Editing a minibinder against an Lpp-LpqN domain-containing protein

The surface this binder covers on its target, an Lpp-LpqN domain-containing protein, is a set of strands and neighbouring loops that mixes small hydrophobic side chains with polar and charged ones. The 69-residue binder meets it mainly with its second and third helices. All structures here are computed, and each effect on binding reflects how a prediction rates the interface, not a measurement.

Target sequence: MPTEEQLAYDLLRRTDYGRVATSMRALPFLAVARHVVVEGRILLRMHRGFGYHQACVGSVVAYGADNLSTETARDGQWTVQFVGMCETFTPTTRDLELFGPTPHYVDGDLFDPVYLRIDPQLAKVHTLTRAGDGASRALTPVGGPARCYSVSPSPP

Starting binder sequence: SNKKAEEYYNQLAEALRKYKDGEMTEDEVVAVAEKVKKEIEDSGDEELQLLYAYLLYILATELAELFYN

Folding the sequences together gives this model.
């Protein structure tokens, strides 16, 4: 049986894009990012020209993904959220291969990538189930997000 | 810290509801949000900061629900 933390990472890996919740003038804001999961860390790619990364760097942020827009969700519908410190980093060649190609243009400008890393401290999985699916309810613990225990520091 | 984070979340959520309903200006909502952020930062409570960031995600996704669908 996977832990909630392990399940959260497994679900995140099924998706390519998510949203980081941060503050713009102290108000909640969602910025879209391309993500990959590497060694218990969430790596993000954003367009530098939007400047949204500036609200994330050096801050505690929440990052999430879901399959709610999927017409056929054979494993049911879910959301995942991670909370942790966000910093810039220099991606390795391997990291860039995992991210894959960039868009060429964004809003008429050349795409200019900026890379962020989140070191999760909390994780949460929510499942949306039909009545009687006890397995899915067993994966939705009572209360707030669970503490992450298996994250290792990334080498410099 | 859980009850404290929820109290701060409710203050921000109420301000945003008032803004949507025309009962509060954007500048007034920002003032509420900045006060909440400052109090959490000044607390030095790491757990409060983590829980509030989680609740901000929940709030932001609820506000952007039409955006998702």
């Amino acid at each position: 049986m996977p832990t909630e933390e392990q399940l959260a990472y497994d679900l995140l890996r099924r998706t390519d894009y998510g949203r980081v919740a941060t503050s713009m003038r102290a108000l909640p804001f969602l910025a879209v990012a391309r993500h990959v999961v590497v060694e218990g860390r969430i790596l993000l790619r954003m367009h530098r020209g939007f400047g949204y990364h500036q609200a994330c760097v050096g801050s505690v942020v929440a990052y999430g993904a879901d399959n709610l827009s999927t017409e056929t969700a054979r494993d049911g519908q879910w959301t995942v959220q991670f909370v942790g410190m966000c910093e810039t980093f220099t991606p390795t060649t391997r990291d860039l291969e995992l991210f894959g190609p960039t868009p060429h243009y964004v809003d008429g400008d050349l795409f200019d990538p900026v890379y962020l890393r989140i070191d999760p401290q909390l994780a949460k999985v929510h499942t949306l189930t039909r009545a009687g699916d006890g397995a899915s309810r067993a994966l939705t613990p009572v209360g707030g997000p669970a503490r992450c225990y298996s994250v290792s520091p990334s080498p410099p | 810290s859980n009850k404290k984070a929820e109290e701060y979340y409710n203050q921000l959520a109420e301000a945003l509801r008032k803004y949507k309903d025309g009962e509060m200006t954007e500048d007034e909502v920002v003032a509420v949000a900045e006060k909440v952020k400052k109090e959490i930062e000044d607390s030095g409570d790491e757990e409060l900061q983590l829980l509030y960031a989680y609740l901000l995600y929940i709030l932001a996704t609820e506000l952007a629900e039409l955006f998702y669908n």

The first variant carries Y54I. The binder's Y54, on helix 3, rests against target Q81, V83, K124 and P145 and hydrogen-bonds to H126. If this edit is made, binding is likely to be far poorer. No reliable bound arrangement emerges, perhaps because isoleucine has neither the ring's reach nor its hydroxyl.

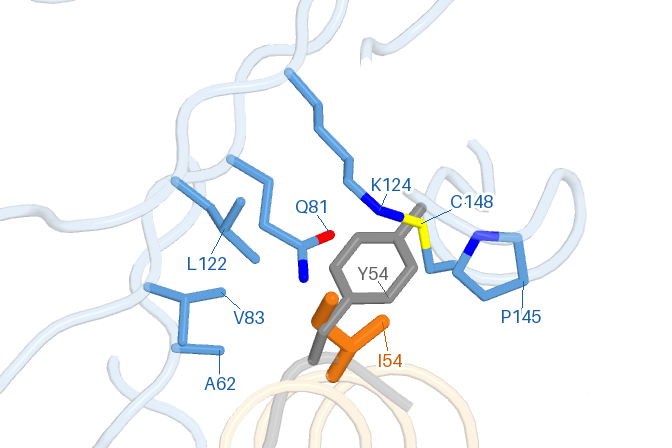
Y54I near target Q81, V83, K124 and P145, with the old side chain gray, the new one orange and target residues blue. Dashes in these pictures mark polar contacts in a single prediction; the text counts only contacts that most of the models share.

The next variant pairs Y54V with L12V on helix 1, where the leucine only grazes target P28. With these edits, predicted binding weakens sharply. Again the binder cannot be placed with confidence. Losing the tyrosine is the likelier cause, though L12V may contribute.

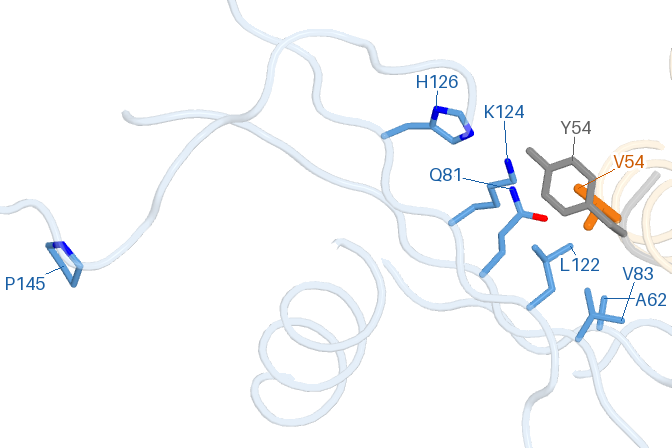
Y54V near target Q81, V83, K124, H126 and P145.

V30W changes a helix 2 valine that lies against target L27. Once it is made, the modelled interaction is severely undermined. The position of the binder becomes uncertain, so crowding by the bulky tryptophan is only a guess. The starting sequence remains the best design so far.

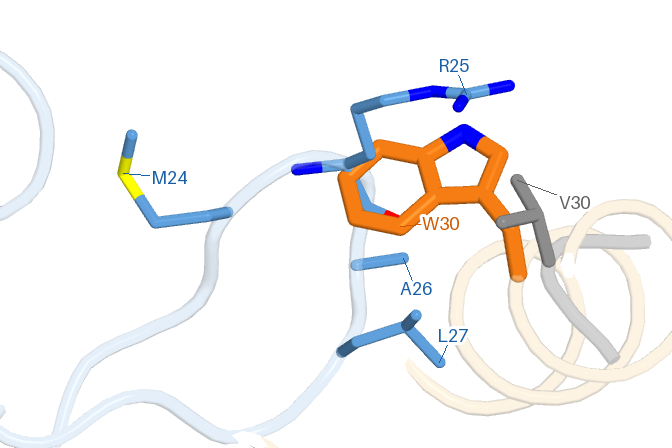
V30W, laid onto the earlier design's pose, near target R25, A26 and L27.

The next change is A64E, at a helix 3 alanine that just brushes target L30. The predicted effect is a tighter hold on the target. The glutamate forms a salt bridge with target R19, the binder shifts, and its A53 picks up target V61. Pairing opposite charges where alanine offered little plausibly explains the gain. This variant becomes the best design so far.

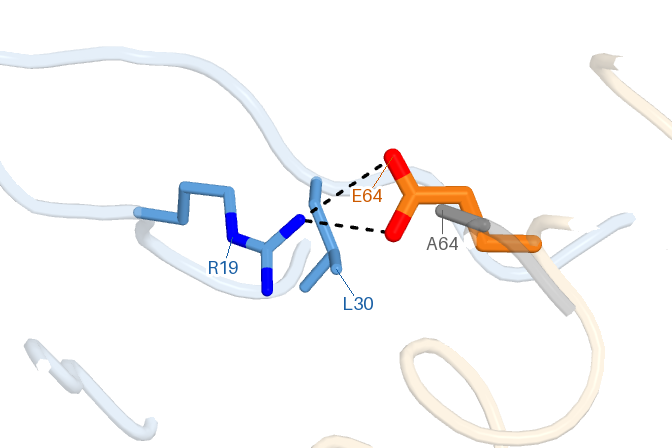
A64E near target R19 and L30.

L56F and L63H replace two helix 3 leucines, neither of which keeps steady contact with the target in the shifted pose. If both are made, binding is likely to be better. F56 lies across target A21, T22, S23, A26, L27 and P28, while H63 makes no lasting contact. The binder shifts again, its E26 and D27 form salt bridges with target R25, and its V30 also meets that arginine. The ring seems to fill space that leucine left open, though the edits are not tested separately. Both join A64E in the best design so far.

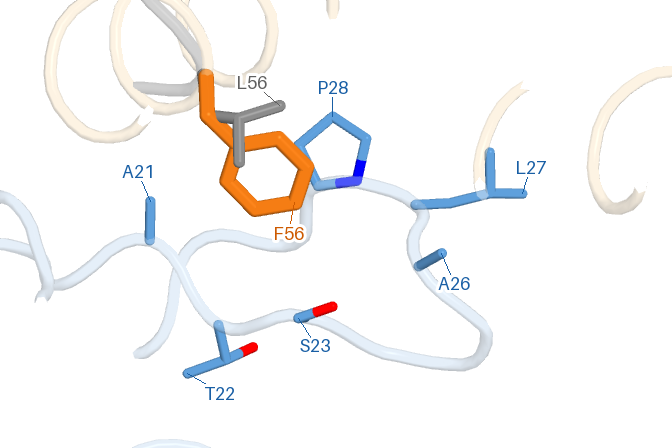
L56F near target A21, T22, S23, A26, L27 and P28.

A33G and E41A both fall on helix 2, where A33 sits against target A26 and E41 has no regular partner on the target. With this pair, predicted binding weakens. G33 hardly reaches target A26, and the binder's F56 loses that residue, although its V29 gains target L27. Glycine removes a packing methyl group and tends to loosen helices, which could explain the decline, but E41A may share in it.

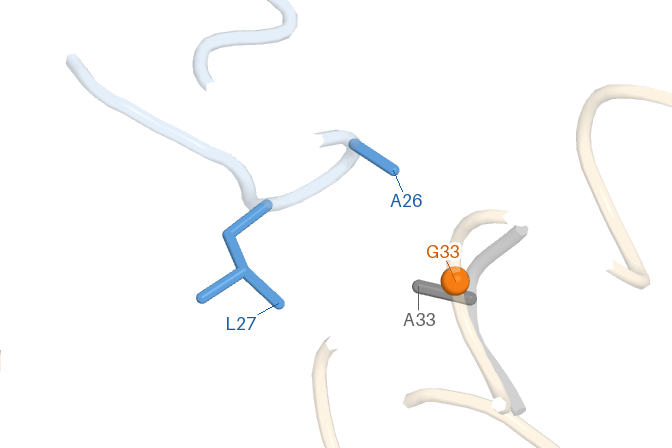
A33G near target A26 and L27.

The next variant combines E34K with E64A. The binder's E34 leans on target A26, while E64 pairs with target R19 and touches L30. Once these edits are made, the computed interaction is undermined. K34 keeps the contact with target A26, but F56 loses it, and A64 gives up the salt bridge and only skims target L30. That fits the earlier benefit of glutamate, without ruling out a cost from the lysine.

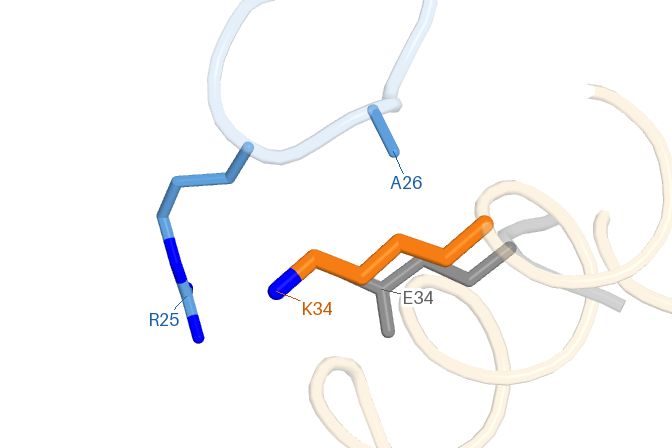
E34K near target R25 and A26.

Another change couples E64A, again at the partner of target R19, with L50K, at a helix 3 leucine nestled among target V83, Q121 and L122. The expected effect is a much looser hold. The salt bridge goes, K50 keeps target V83 and Q121 but not L122, and the binder shifts, with F56 leaving target A26. The drop exceeds that of the previous variant, suggesting that a charge is also unwelcome in this largely hydrophobic spot.

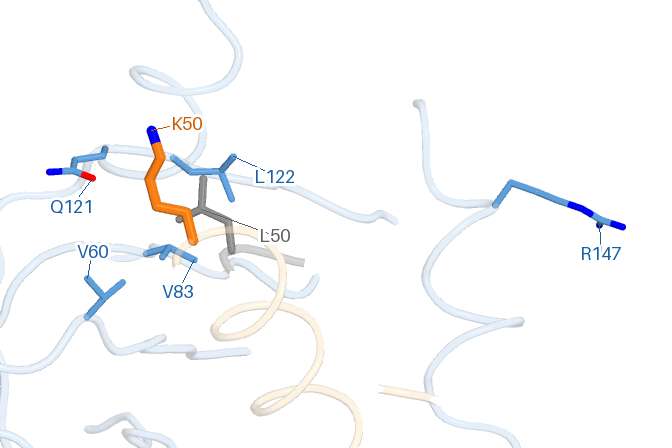
L50K near target V60, V83, Q121, L122 and R147.

E46Y replaces a helix 3 glutamate that has no consistent target contact. If it is made, binding is likely to be comparable. The tyrosine reaches target V60 and Q121, but these new contacts bring no clear gain, and the edit is not carried forward.

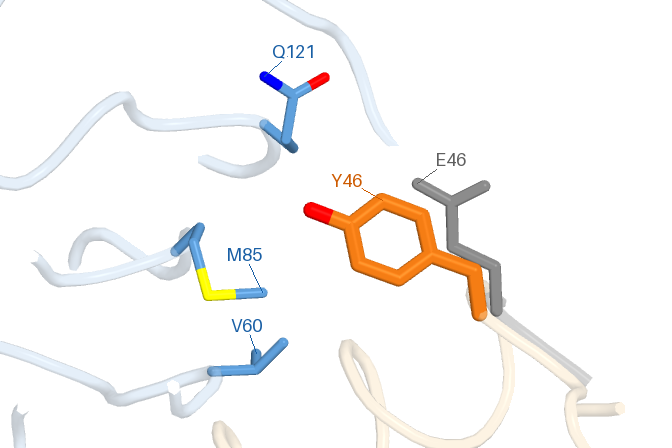
E46Y near target V60, M85 and Q121.

E34V and A60Y come together. The binder's E34 touches target A26, and its A60, on helix 3, tucks against target P28 and L30. With these edits, predicted binding weakens greatly. No dependable complex is found. Tyrosine may be too large for the alanine's place, but valine also suits helices poorly, and the two effects cannot be separated.

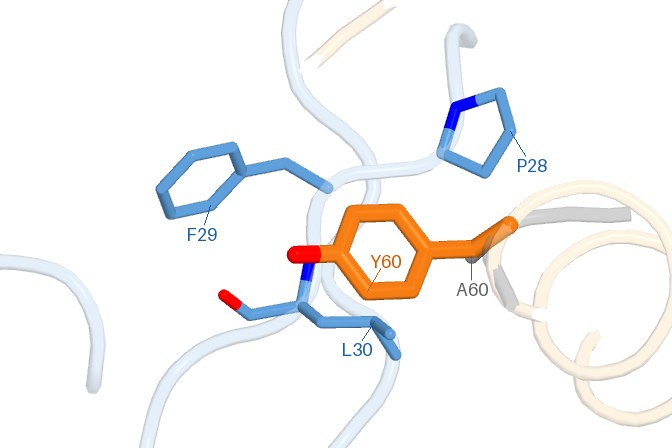
A60Y, laid onto the earlier design's pose, near target P28, F29 and L30.

The next variant carries Y57R and A60E. The binder's Y57 spreads over target A21, L30, A62, Y63, G64 and Q81, while its A60 meets target P28 and L30. Once both edits are made, the modelled interaction is badly undermined. The binder's placement is again unresolved. Putting charges onto a mostly nonpolar patch is a plausible cause, though neither edit can be singled out.

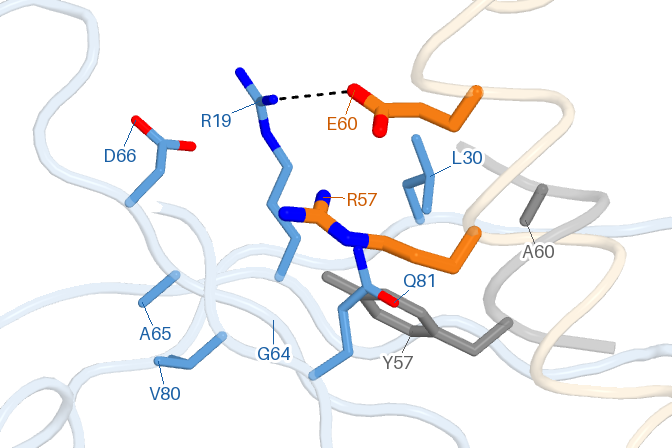
Y57R and A60E near target R19, L30, G64, A65 and Q81.

The change A53D affects a helix 3 alanine that rests on target V60. The predicted effect is a far looser hold. The aspartate lies against target V83 instead, and the binder moves. Its Y54 trades target V83 for L122, F56 loses target A21 and Y57 loses target L30, while V29 and A33 gain target L27. A carboxylate is probably hard to bury among valines, and the neighbouring rings appear to be displaced as a result.

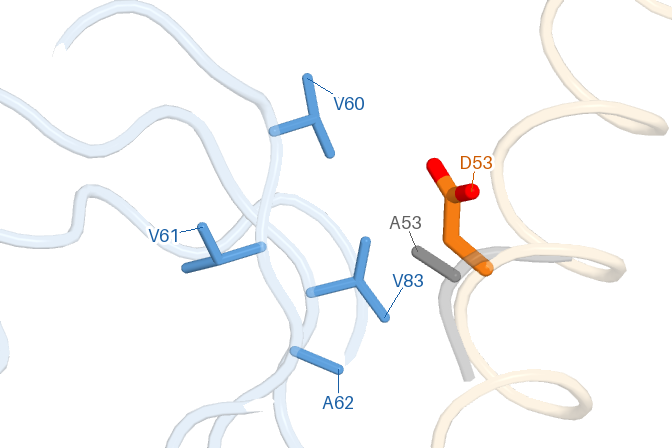
A53D near target V60, V61, A62 and V83.

Y54N returns to the tyrosine that touches target Q81, V83, K124 and P145 and bonds to H126. If this edit is made, binding is likely to be poorer. Asparagine hydrogen-bonds to target Q81 and keeps V83, but cannot reach the rest. Like isoleucine and valine, it seems too short to replace the ring. Its penalty is milder, though it is made in a different parent design.

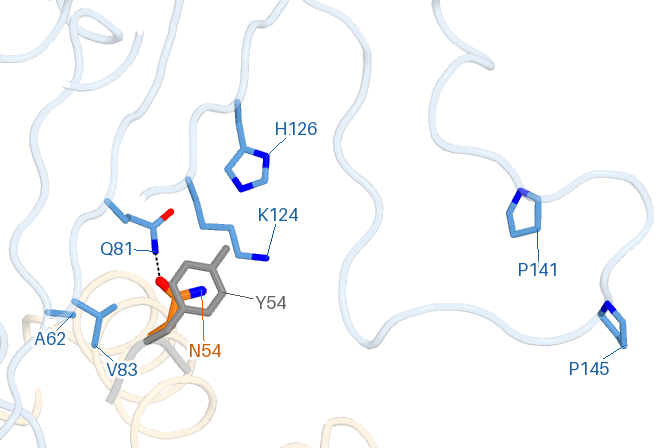
Y54N near target Q81, V83, K124, H126 and P145.

F56R replaces the ring covering target A21, T22, S23, A26, L27 and P28. With it, predicted binding weakens steeply. Arginine keeps target P28 and hydrogen-bonds to target S23 and the backbone of V60. The binder's F67 gains a backbone hydrogen bond to target L30, while its A53 loses target V60. The new polar bonds apparently cannot repay the loss of broad aromatic packing.

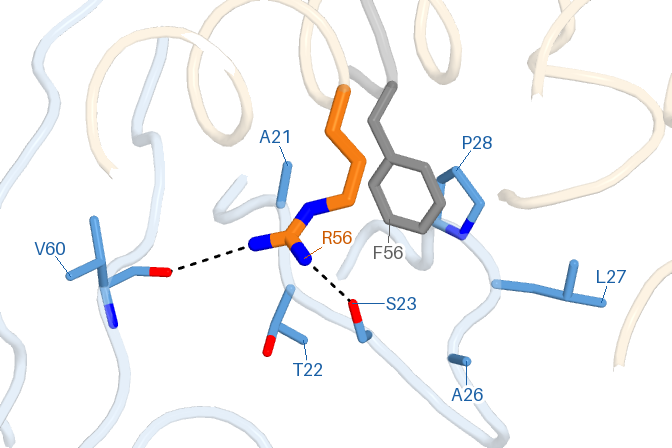
F56R near target A21, S23, P28 and V60.

L16Y and L51I alter a helix 1 leucine touching target P28 and a helix 3 leucine touching target P145. Once they are made, the computed interaction is undermined. Y16 adds target L27 and the binder's T61 gains target L30, but I51 only glances off target L122 and P145, and F56 loses target A26 and L27. The tyrosine may compete with F56 for space, or the isoleucine may fit less well.

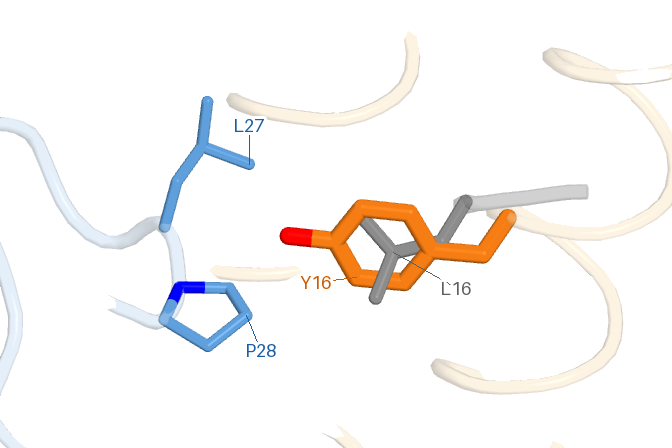
L16Y near target L27 and P28.

The next change joins V30I and E64I. The binder's V30 lies against target R25 and L27, and its E64 pairs with target R19 and touches L30. The expected effect is a much looser hold. I30 exchanges target L27 for A26, I64 makes no stable contact, and F56 loses target A26 and L27. The missing salt bridge probably matters, and the larger residue at binder position 30 may also disturb F56.

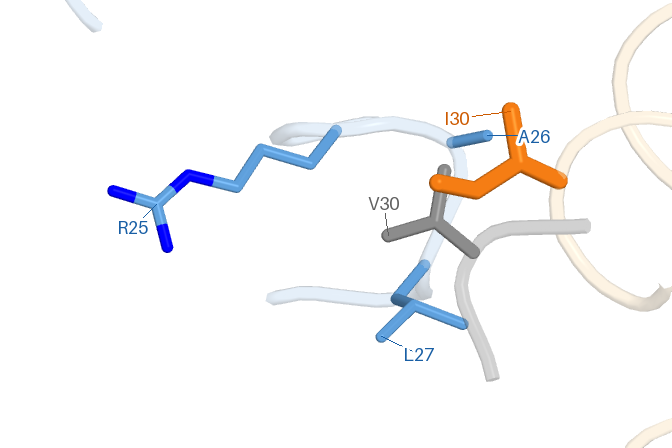
V30I near target R25, A26 and L27.

The best design overall carries A64E, L56F and L63H. Its interface is modelled with confidence, and it is predicted to bind far better than the starting design.

Final binder sequence: SNKKAEEYYNQLAEALRKYKDGEMTEDEVVAVAEKVKKEIEDSGDEELQLLYAYLFYILATEHEELFYN

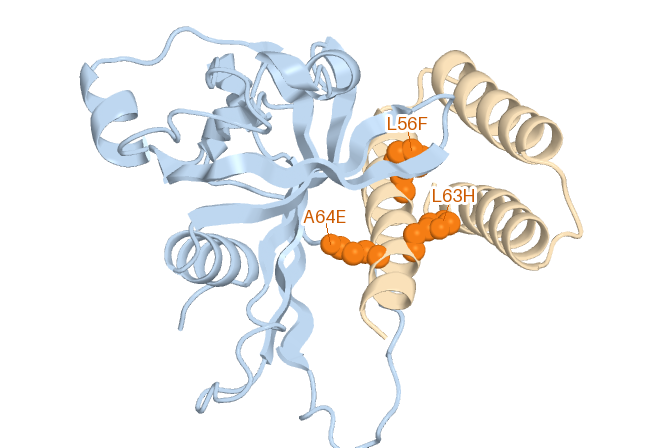
The final complex, with the target pale blue, the binder pale orange and the side chains that differ from the start as orange spheres.

Against this target, the predictions favor a third helix that lays aromatic rings on the strands and adjoining loops. Binder position 54 prefers tyrosine, reaching from target V83 to H126, and position 56 prefers phenylalanine over target A21 to P28. Y57 also packs broadly, though it is only changed alongside another residue. Near the rings, the predictions favor alanine at binder position 53 and, less certainly, alanine at 33 and 60, a compact valine at 30 and leucine at 50.

Acidic side chains are favored where they meet the target's arginines: binder E64 at target R19 and, in the modelled complex, binder E26 and D27 at target R25. The things to avoid are shortening Y54, putting charges into the nonpolar contacts, adding bulk at binder position 30 and giving up the salt bridge to target R19. Extra contacts alone, as E46Y shows, need not improve predicted binding.